Antibody Fv changes against a MoaD/ThiS family protein from Nocardia

The target is a MoaD/ThiS family protein from Nocardia, and the sequence used may be one domain of it: MHTVILPAALRVHADGIPKVQCPGSTLDDVISHLTRQYPGIGSRIISADNTIRRFVNIYVDDEDVRSLNGMSTPLQEGATIIILSAVAGG
The starting antibody Fv, with heavy (H:) and light (L:) chains each numbered sequentially from their first residue: VH: QVQLQQSGSEMARPGASVKLPCKASGDDLDDSYFHWVKQRHGHGPEWIGNIYYSTDTTNYAEKFKNKVTLTVDRSSRTVYMHLSRLTSEDSAVYYCTRVSLFDDDDYWGQGTSLTVSS VL: DILMTQTPLSLPVSLGDQASISCRSSQNLQDSNGNNLLEWYLQRPGQSPKLLIYKASIRLSGVPDRFSGSGSGTDFTLKISRVEAEDLGIYYCFQGLQYPYTFGGGTKLEIK

This is the structural model for those sequences.
């Protein structure tokens, strides 16, 4: 089981909850589970070609997954997954 | 999918004000920034500022702070750029563009050509 | 303000040539996560700008793979491996790191 921390903008699609527990051996598995549980989240995180959205960053245990294996990043038991979204400014 | 409708041409006299619409159709806009870009003929684009659709939070380039005000009318799904104290230097094409926090594509209007002449 | 300087200002080519466009910023464009917040746009004659590449090197969906972006920090390059007619126009680099967002002065890709 892993803890997924949601940005404020996605919480409306998870009944206002800031953290969700999800199983999975890879990030793909976790996002799939998260999407089945909260259908509005998947398309906002992942494009149709299974790449992470332009203004979305995903961190597994404080490491940006783009520096790891992307969606195929393996997860150790009890991983923390942080999803952030922002347009930079100033 | 979002489409942005801008007026094609606007005419104004020096010293006047104008209100340029950018009407959005399509998807939910709550997670959207709307940016405005000025492009004078033969010149590169200049970023004017943006507005966050759901909160009306604005940011402006310093050059445009005393010239431009951005507003949202949610009932008509329209973002407005208000330009004041017009001079010939304000004659340009003005683009609106929409960027979603959760979408990869920018959506651009076709631009409004503003002509300020006496 | 972050100054964005492009070279060359004009790049005449024959169709099928490789093209290379440089962009230099007055400040490091990496955010706190190490992402280079540099974008490339193409403006074809009579059209609005169109995004090609974001985060210096990531192609937008639908952009042909003959376009590639590279570079980090303050020095960035856009390459077109085989120029086609639809690639002609003016290319702009853009920084989205801090307000005000700024564009480069442009590079006109045109036929010799």
């Amino acid at each position: 089981m892993h803890t997924v921390i949601l940005p404020a903008a996605l919480r409306v699609h998870a009944d206002g909850i800031p953290k969700v527990q999800c199983p999975g051996s890879t990030l793909d598995d976790v996002i799939s589970h998260l999407t089945r549980q909260y259908p509005g989240i998947g398309s906002r995180i992942i494009s149709a070609d299974n790449t992470i959205r332009r203004f979305v960053n995903i961190y597994v245990d404080d490491e940006d997954v783009r520096s790891l294996n992307g969606m195929s990043t393996p997860l150790q038991e009890g991983a923390t997954i942080i999803i952030l979204s922002a347009v930079a400014g100033g | 999918q979002v489409q942005l409708q801008q007026s094609g041409s606007e005419m104004a006299r020096p010293g006047a004000s104008v209100k340029l619409p950018c009407k959005a159709s399509g998807d939910d806009l709550d997670d959207s920034y709307f940016h405005w870009v000025k492009q004078r003929h033969g010149h590169g684009p200049e970023w004017i500022g943006n507005i966050y659709y759901s909160t009306d939070t604005t940011n402006y380039a310093e050059k445009f702070k005393n010239k431009v005000t951005l507003t949202v009318d949610r009932s008509s799904r329209t973002v407005y750029m208000h330009l004041s104290r017009l001079t010939s230097e304000d004659s340009a094409v003005y683009y609106c563009t929409r960027v979603s926090l959760f979408d990869d594509d920018d959506y651009w209007g076709q631009g409004t050509s503003l002509t300020v002449s006496s | 303000d972050i100054l964005m300087t492009q070279t060359p200002l004009s790049l005449p080519v024959s169709l099928g040539d490789q093209a290379s466009i440089s962009c230099r910023s007055s400040q490091n464009l990496q955010d706190s996560n190490g992402n280079n917040l540099l974008e490339w746009y193409l403006q074809r004659p009579g059209q609005s700008p169109k995004l090609l590449i974001y985060k210096a090197s990531i192609r937008l969906s639908g952009v042909p793979d003959r376009f590639s972006g590279s570079g980090s920090g303050t020095d960035f390059t856009l390459k077109i491996s085989r120029v086609e007619a639809e690639d002609l126009g003016i290319y702009y680099c853009f920084q989205g790191l801090q307000y005000p967002y700024t564009f480069g002065g442009g590079t006109k890709l045109e036929i010799k």
Every structure and every verdict on binding below was computed, not measured.

The first design carried H:F102W, in CDR-H3. F102 packed against A9, L10, R44, V56 and S85 of the target, and its backbone hydrogen-bonded to R53. The change is predicted to strengthen binding, and W102 entered the parent sequence. The tryptophan kept all of those contacts, so the contact list doesn't explain the gain; a larger aromatic surface in a mostly nonpolar site is a plausible reason.

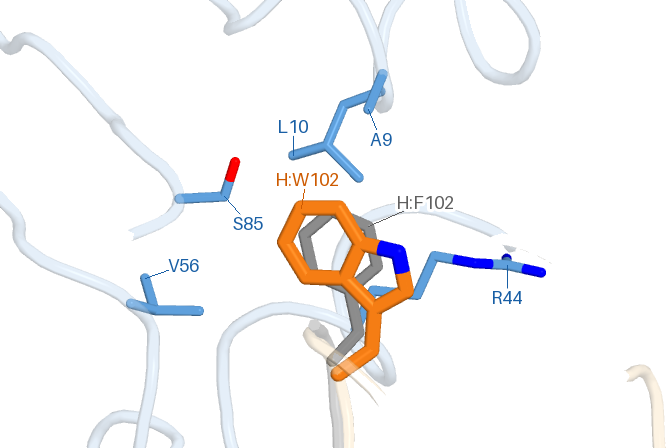
H:F102W in close-up, with the old side chain in gray, the new one in orange and target residues A9, L10, R44, V56 and S85 in blue. Throughout, dashed lines are the polar contacts of just the one model drawn; the text counts only contacts that most of the models share.

Next came H:W102Y, at the same position, where W102 held the contacts just described. This design is far less likely to bind, by the model, and W102 stayed. No reliable placement was predicted for the tyrosine, so its contacts can't be read. Tyrosine is aromatic too, but its hydroxyl may suit this largely nonpolar site poorly.

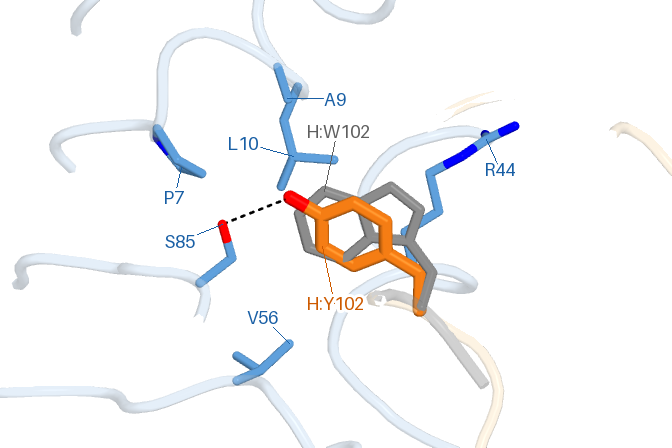
H:W102Y, with target residues P7, A9, L10, R44, V56 and S85.

In CDR-L1, L:L37Q was tried next. L37 had no steady contact with the target. The change ranked about level with the parent sequence, which was kept. Q37 found no steady contact either, which fits a position where side chain polarity matters little.

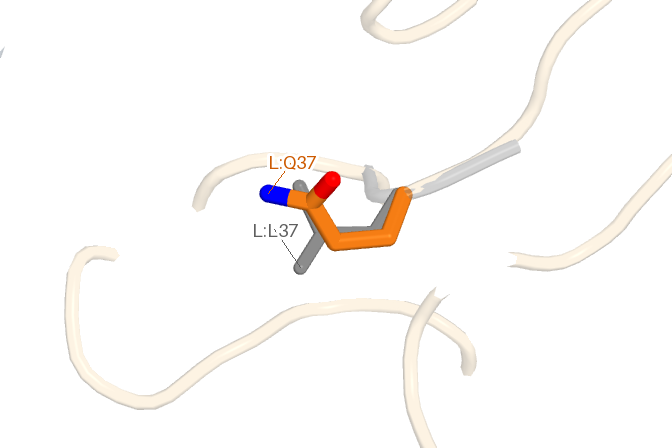
L:L37Q, with no target residue close enough to be drawn.

Another CDR-L1 change was L:N35Q. N35 only grazed N57, D64 and R66 of the target. This design ranked better, and Q35 was carried forward. The glutamine packed against R66, probably because its side chain is longer while still polar. The gain came even though H:Y33, in CDR-H1, lost its packing on V87 and was left with only slight contact there.

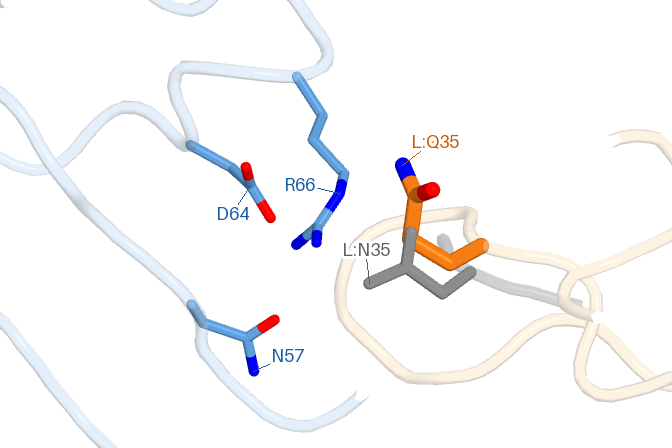
L:N35Q, with target residues N57, D64 and R66.

L:N33L followed, also in CDR-L1, where N33 hydrogen-bonded to the target's Y59. The change is predicted to be severely damaging, and N33 was retained. L33 still packed against Y59, but leucine's side chain can't form a hydrogen bond, and that loss is the likely cause.

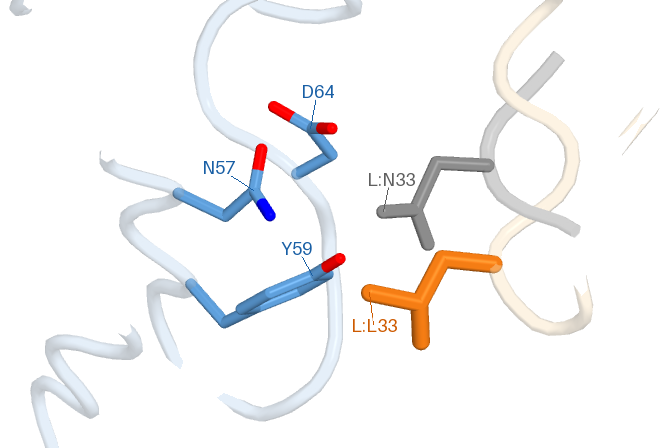
L:N33L, with target residues N57, Y59 and D64.

H:D103S removed a negative charge from CDR-H3. D103 made only slight contact with R53, R54 and F55. The change is predicted to be tolerated, with no real difference in rank, and the parent sequence stood. S103 had the same slight contacts, so the aspartate's charge was perhaps contributing little in this pose.

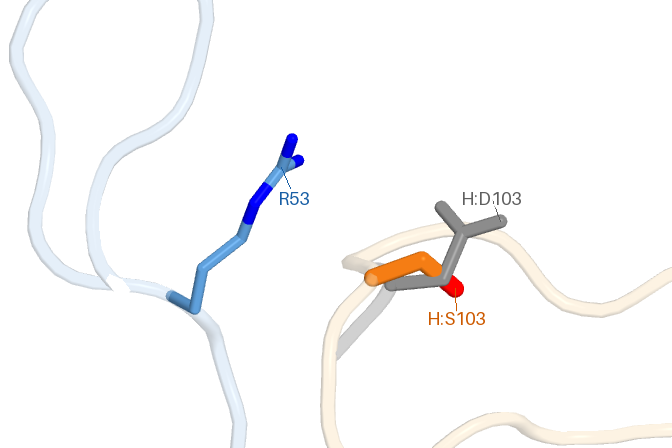
H:D103S, with target residue R53.

The next design joined three changes, H:Y33R/H:D103L/L:Y54F. Y33 lightly touched V87 and A88, D103 lightly touched R53, R54 and F55, and Y54, a light-chain framework residue, packed on R54. Together they are predicted to weaken binding greatly, and none was kept. R33 hydrogen-bonded to the backbone of V87, L103 kept slight contact with R54 and F55, and F54 still packed on R54. L:Q35 and L:K55 also gained hydrogen bonds, to D64 and N57, and L:L51 packed on R54, while H:D104 lost its packing there. Replacing an acid with leucine beside two arginines may have hurt, but the design can't separate the three effects.

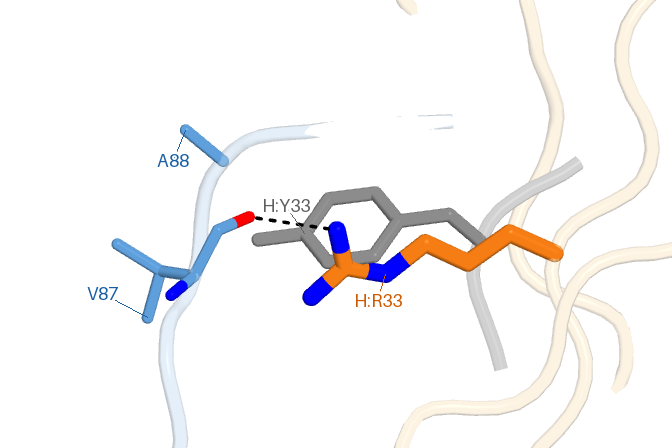
H:Y33R from the triple change, with target residues V87 and A88.

H:W102D/H:D103S/L:N33Y came next. W102 packed on L10, R44, V56 and S85 with its backbone bonded to R53, D103 had slight contacts with R53, R54 and F55, and N33 hydrogen-bonded to Y59. The design ranked far worse, so the parent sequence remained. None of the three new residues was placed reliably. H:D103S had been neutral alone, which turns suspicion to the other two; a charged aspartate in W102's mostly nonpolar site is a likely problem, though its share is unknown.

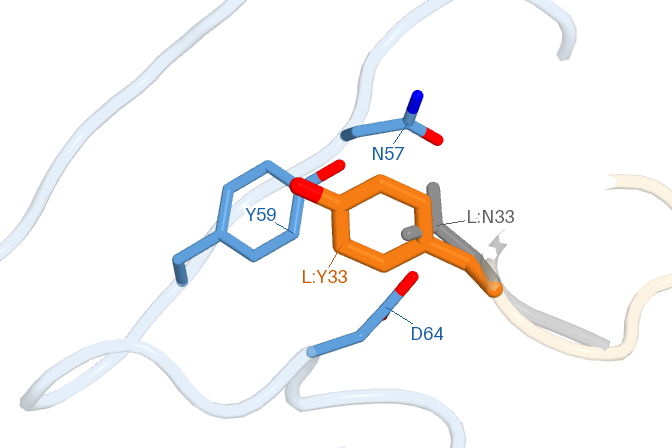
L:N33Y from the triple change, laid onto the earlier design's pose, with target residues N57, Y59 and D64.

The following design was H:Y33F/H:S100A/H:W102F. Y33 touched V87 and A88 lightly, S100, in CDR-H3, touched F55 lightly, and W102 had the contacts given above. It is much less likely to bind, by the model, and was dropped. No dependable pose came out for the new residues, so the contacts offer no explanation, and the loss can't be assigned to any one change.

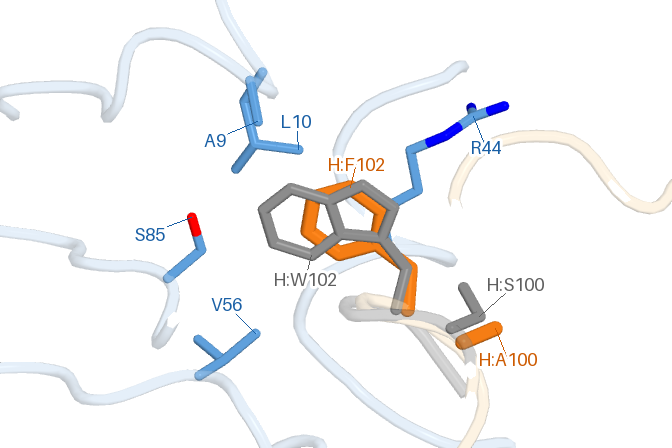
H:W102F and H:S100A, with target residues A9, L10, R44, V56 and S85.

H:Y33R was then made alone, with Y33 still only lightly touching V87 and A88. It ranked worse, and Y33 stayed. The drop was smaller than that of the earlier triple change containing it. R33 packed on V87, and the backbone of L:G96 gained a hydrogen bond with that of G89, yet neither made up the difference. A charged side chain is probably a poor partner for valine and alanine.

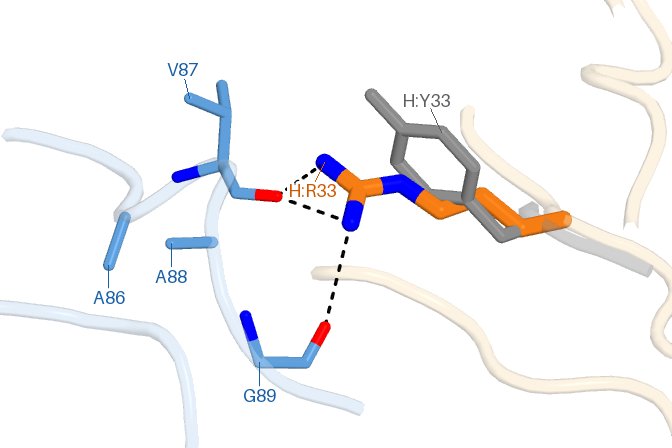
H:Y33R alone, with target residues A86, V87, A88 and G89.

Another triple change was H:W102F/L:N33K/L:Q35H. W102 filled its usual site, N33 hydrogen-bonded to Y59, and Q35 packed on R66. Binding is predicted to be greatly weakened, and the parent sequence was kept. F102 packed on A9, L10, R44 and V56, K33 packed on Y59 without the hydrogen bond, and H35 packed on N57 and Y59 and bonded to Y59 and D64. L:L51 and L:K55 gained contacts with R54 and N57, but H:D104 lost its backbone bond to R54. Losing N33's hydrogen bond is a plausible part of the damage, as with leucine there, but the changes weren't separated.

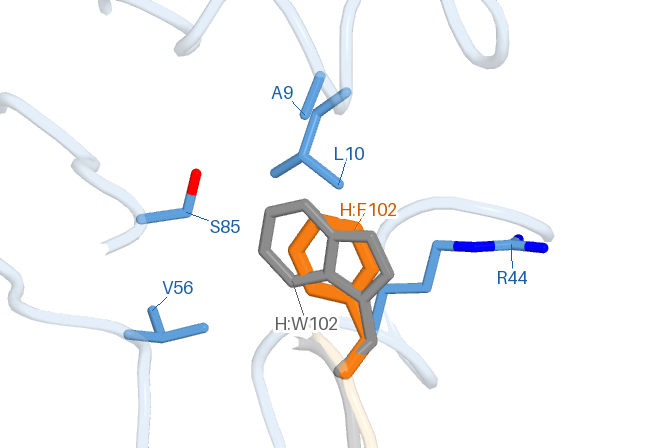
H:W102F from the triple change, with target residues A9, L10, R44, V56 and S85.

H:D106Q/L:Y54L/L:G96L touched CDR-H3, the light-chain framework and CDR-L3. D106 lightly touched R54, Y54 packed on R54, and G96 lightly touched G89 and G90. The combination is predicted to be highly damaging and went no further. The new residues had no trustworthy placement. Two of the changes removed a negative charge and an aromatic ring near R54, either of which could matter.

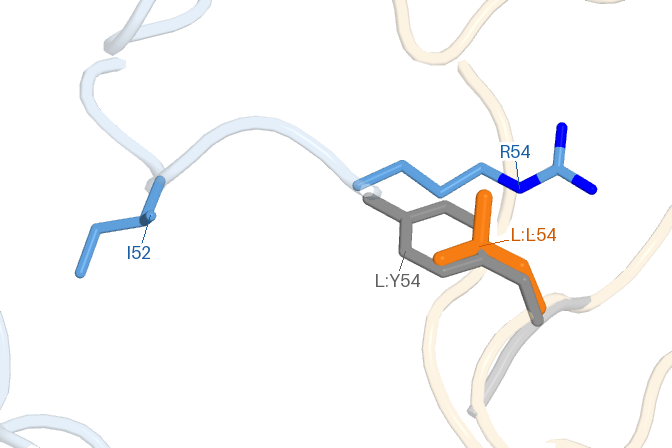
L:Y54L from the triple change, laid onto the earlier design's pose, with target residues I52 and R54.

The next combination was H:S100N/L:L37Q/L:G96L. S100 lightly touched F55, L37 had no steady contact, and G96 lightly touched G89 and G90. This design is predicted to be advantageous, and all three changes joined the parent sequence. N100 still brushed F55, Q37 now brushed A88, and L96 brushed F55 and A88. Elsewhere, H:Y33 and H:L101 packed on V87 and H:W102 reached P7, while L:Y101 lost its packing on G89. Leucine's added nonpolar surface may have helped, but no variant isolates it.

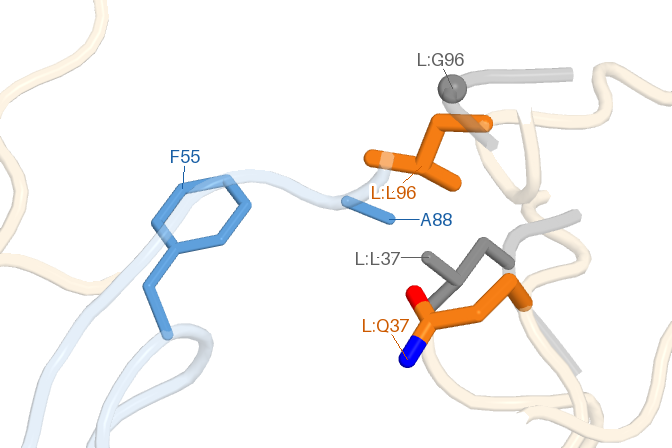
L:G96L and L:L37Q, with target residues F55 and A88.

H:Y33S tested CDR-H1 again, now that Y33 packed on V87. It ranked far worse, and the tyrosine was kept. S33 had no steady contact. H:L101 also lost V87, H:W102 lost P7, and H:D103 lost a salt bridge with R53, outweighing new contacts from H:Y52, H:W102 and L:K55. Serine is probably too small to replace the tyrosine's packing.

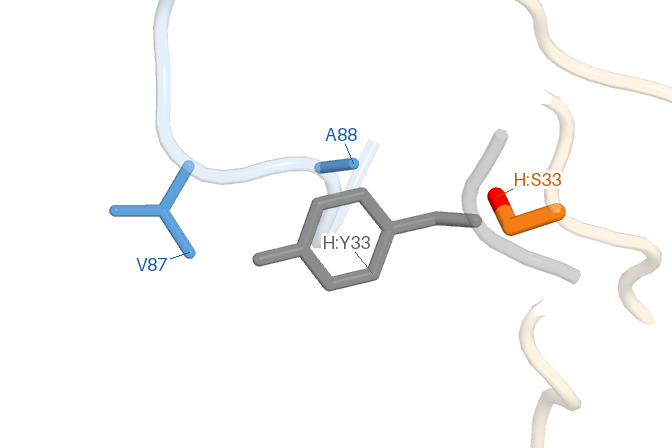
H:Y33S, with target residues V87 and A88.

L:Y101F, in CDR-L3, altered a residue that packed on V87 and A88 and hydrogen-bonded to the backbone of A88. It ranked about the same, and Y101 stayed. F101 kept the packing and gave up the hydrogen bond, which suggests that the aromatic ring matters more here than the hydroxyl.

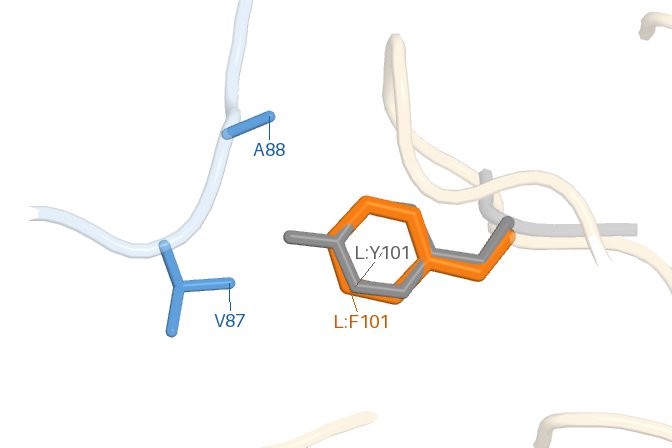
L:Y101F, with target residues V87 and A88.

H:D31N, in CDR-H1, changed a residue that only brushed A9. The model saw no clear difference, and D31 was retained. N31 brushed A9 in the same way, and H:W102 gained packing on L84. With so slight a contact, the lost charge probably had little to act on.

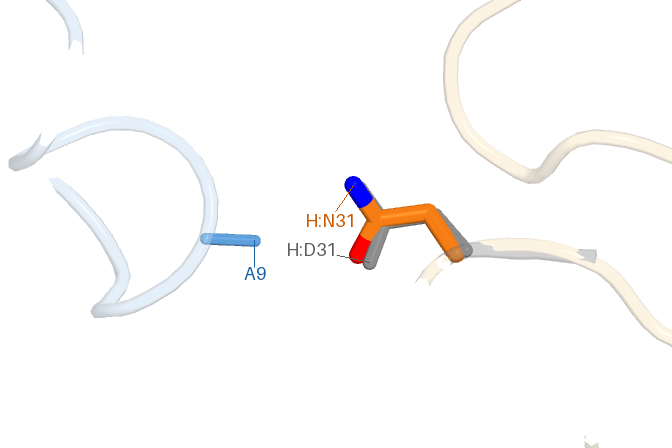
H:D31N, with target residue A9.

The best design overall was therefore the one that added H:S100N/L:L37Q/L:G96L to H:F102W and L:N35Q. It is predicted to bind far better than the starting Fv, with a confidently modelled interface: VH: QVQLQQSGSEMARPGASVKLPCKASGDDLDDSYFHWVKQRHGHGPEWIGNIYYSTDTTNYAEKFKNKVTLTVDRSSRTVYMHLSRLTSEDSAVYYCTRVNLWDDDDYWGQGTSLTVSS VL: DILMTQTPLSLPVSLGDQASISCRSSQNLQDSNGQNQLEWYLQRPGQSPKLLIYKASIRLSGVPDRFSGSGSGTDFTLKISRVEAEDLGIYYCFQLLQYPYTFGGGTKLEIK

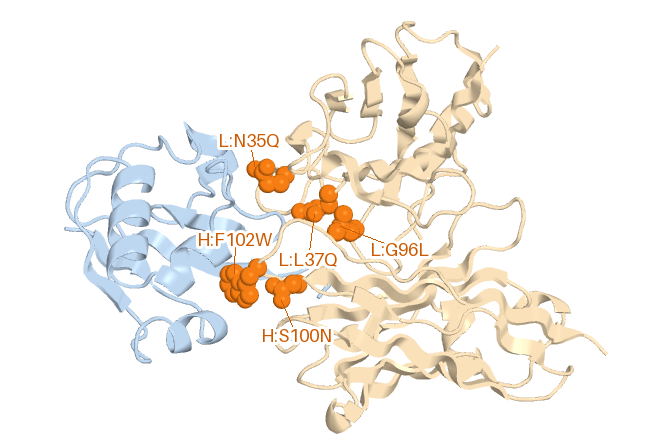
The whole final complex, with the target in pale blue, the binder in pale orange and the side chains that differ from the start as orange spheres.

For this target, the predictions favor a large aromatic residue at H:102, set among P7, A9, L10, I45, V56 and S85 and beside R44. Tryptophan beat phenylalanine in the one direct comparison, and tyrosine did badly. H:33 wants tyrosine against V87: arginine was worse and serine much worse, while phenylalanine was tried only in company. At L:33, asparagine and its hydrogen bond to Y59 look hard to replace. Leucine failed alone, and tyrosine and lysine failed in combinations. L:35 favors glutamine, which reaches R66, over asparagine.

R53 and R54 call for acidic partners. In the final model H:D103 and H:D104 pair with R53 and L:E39 with R54, though D104 and E39 were never varied, and D103S cost nothing in an earlier parent sequence. More positive charge near these arginines or R66 is best avoided; L:K55 already sits close to R66. An aromatic residue at L:101 suits V87 and A88, with or without the hydroxyl. Leucine at L:96 remains unproven, since it appeared in one combination that ranked better and one that ranked far worse.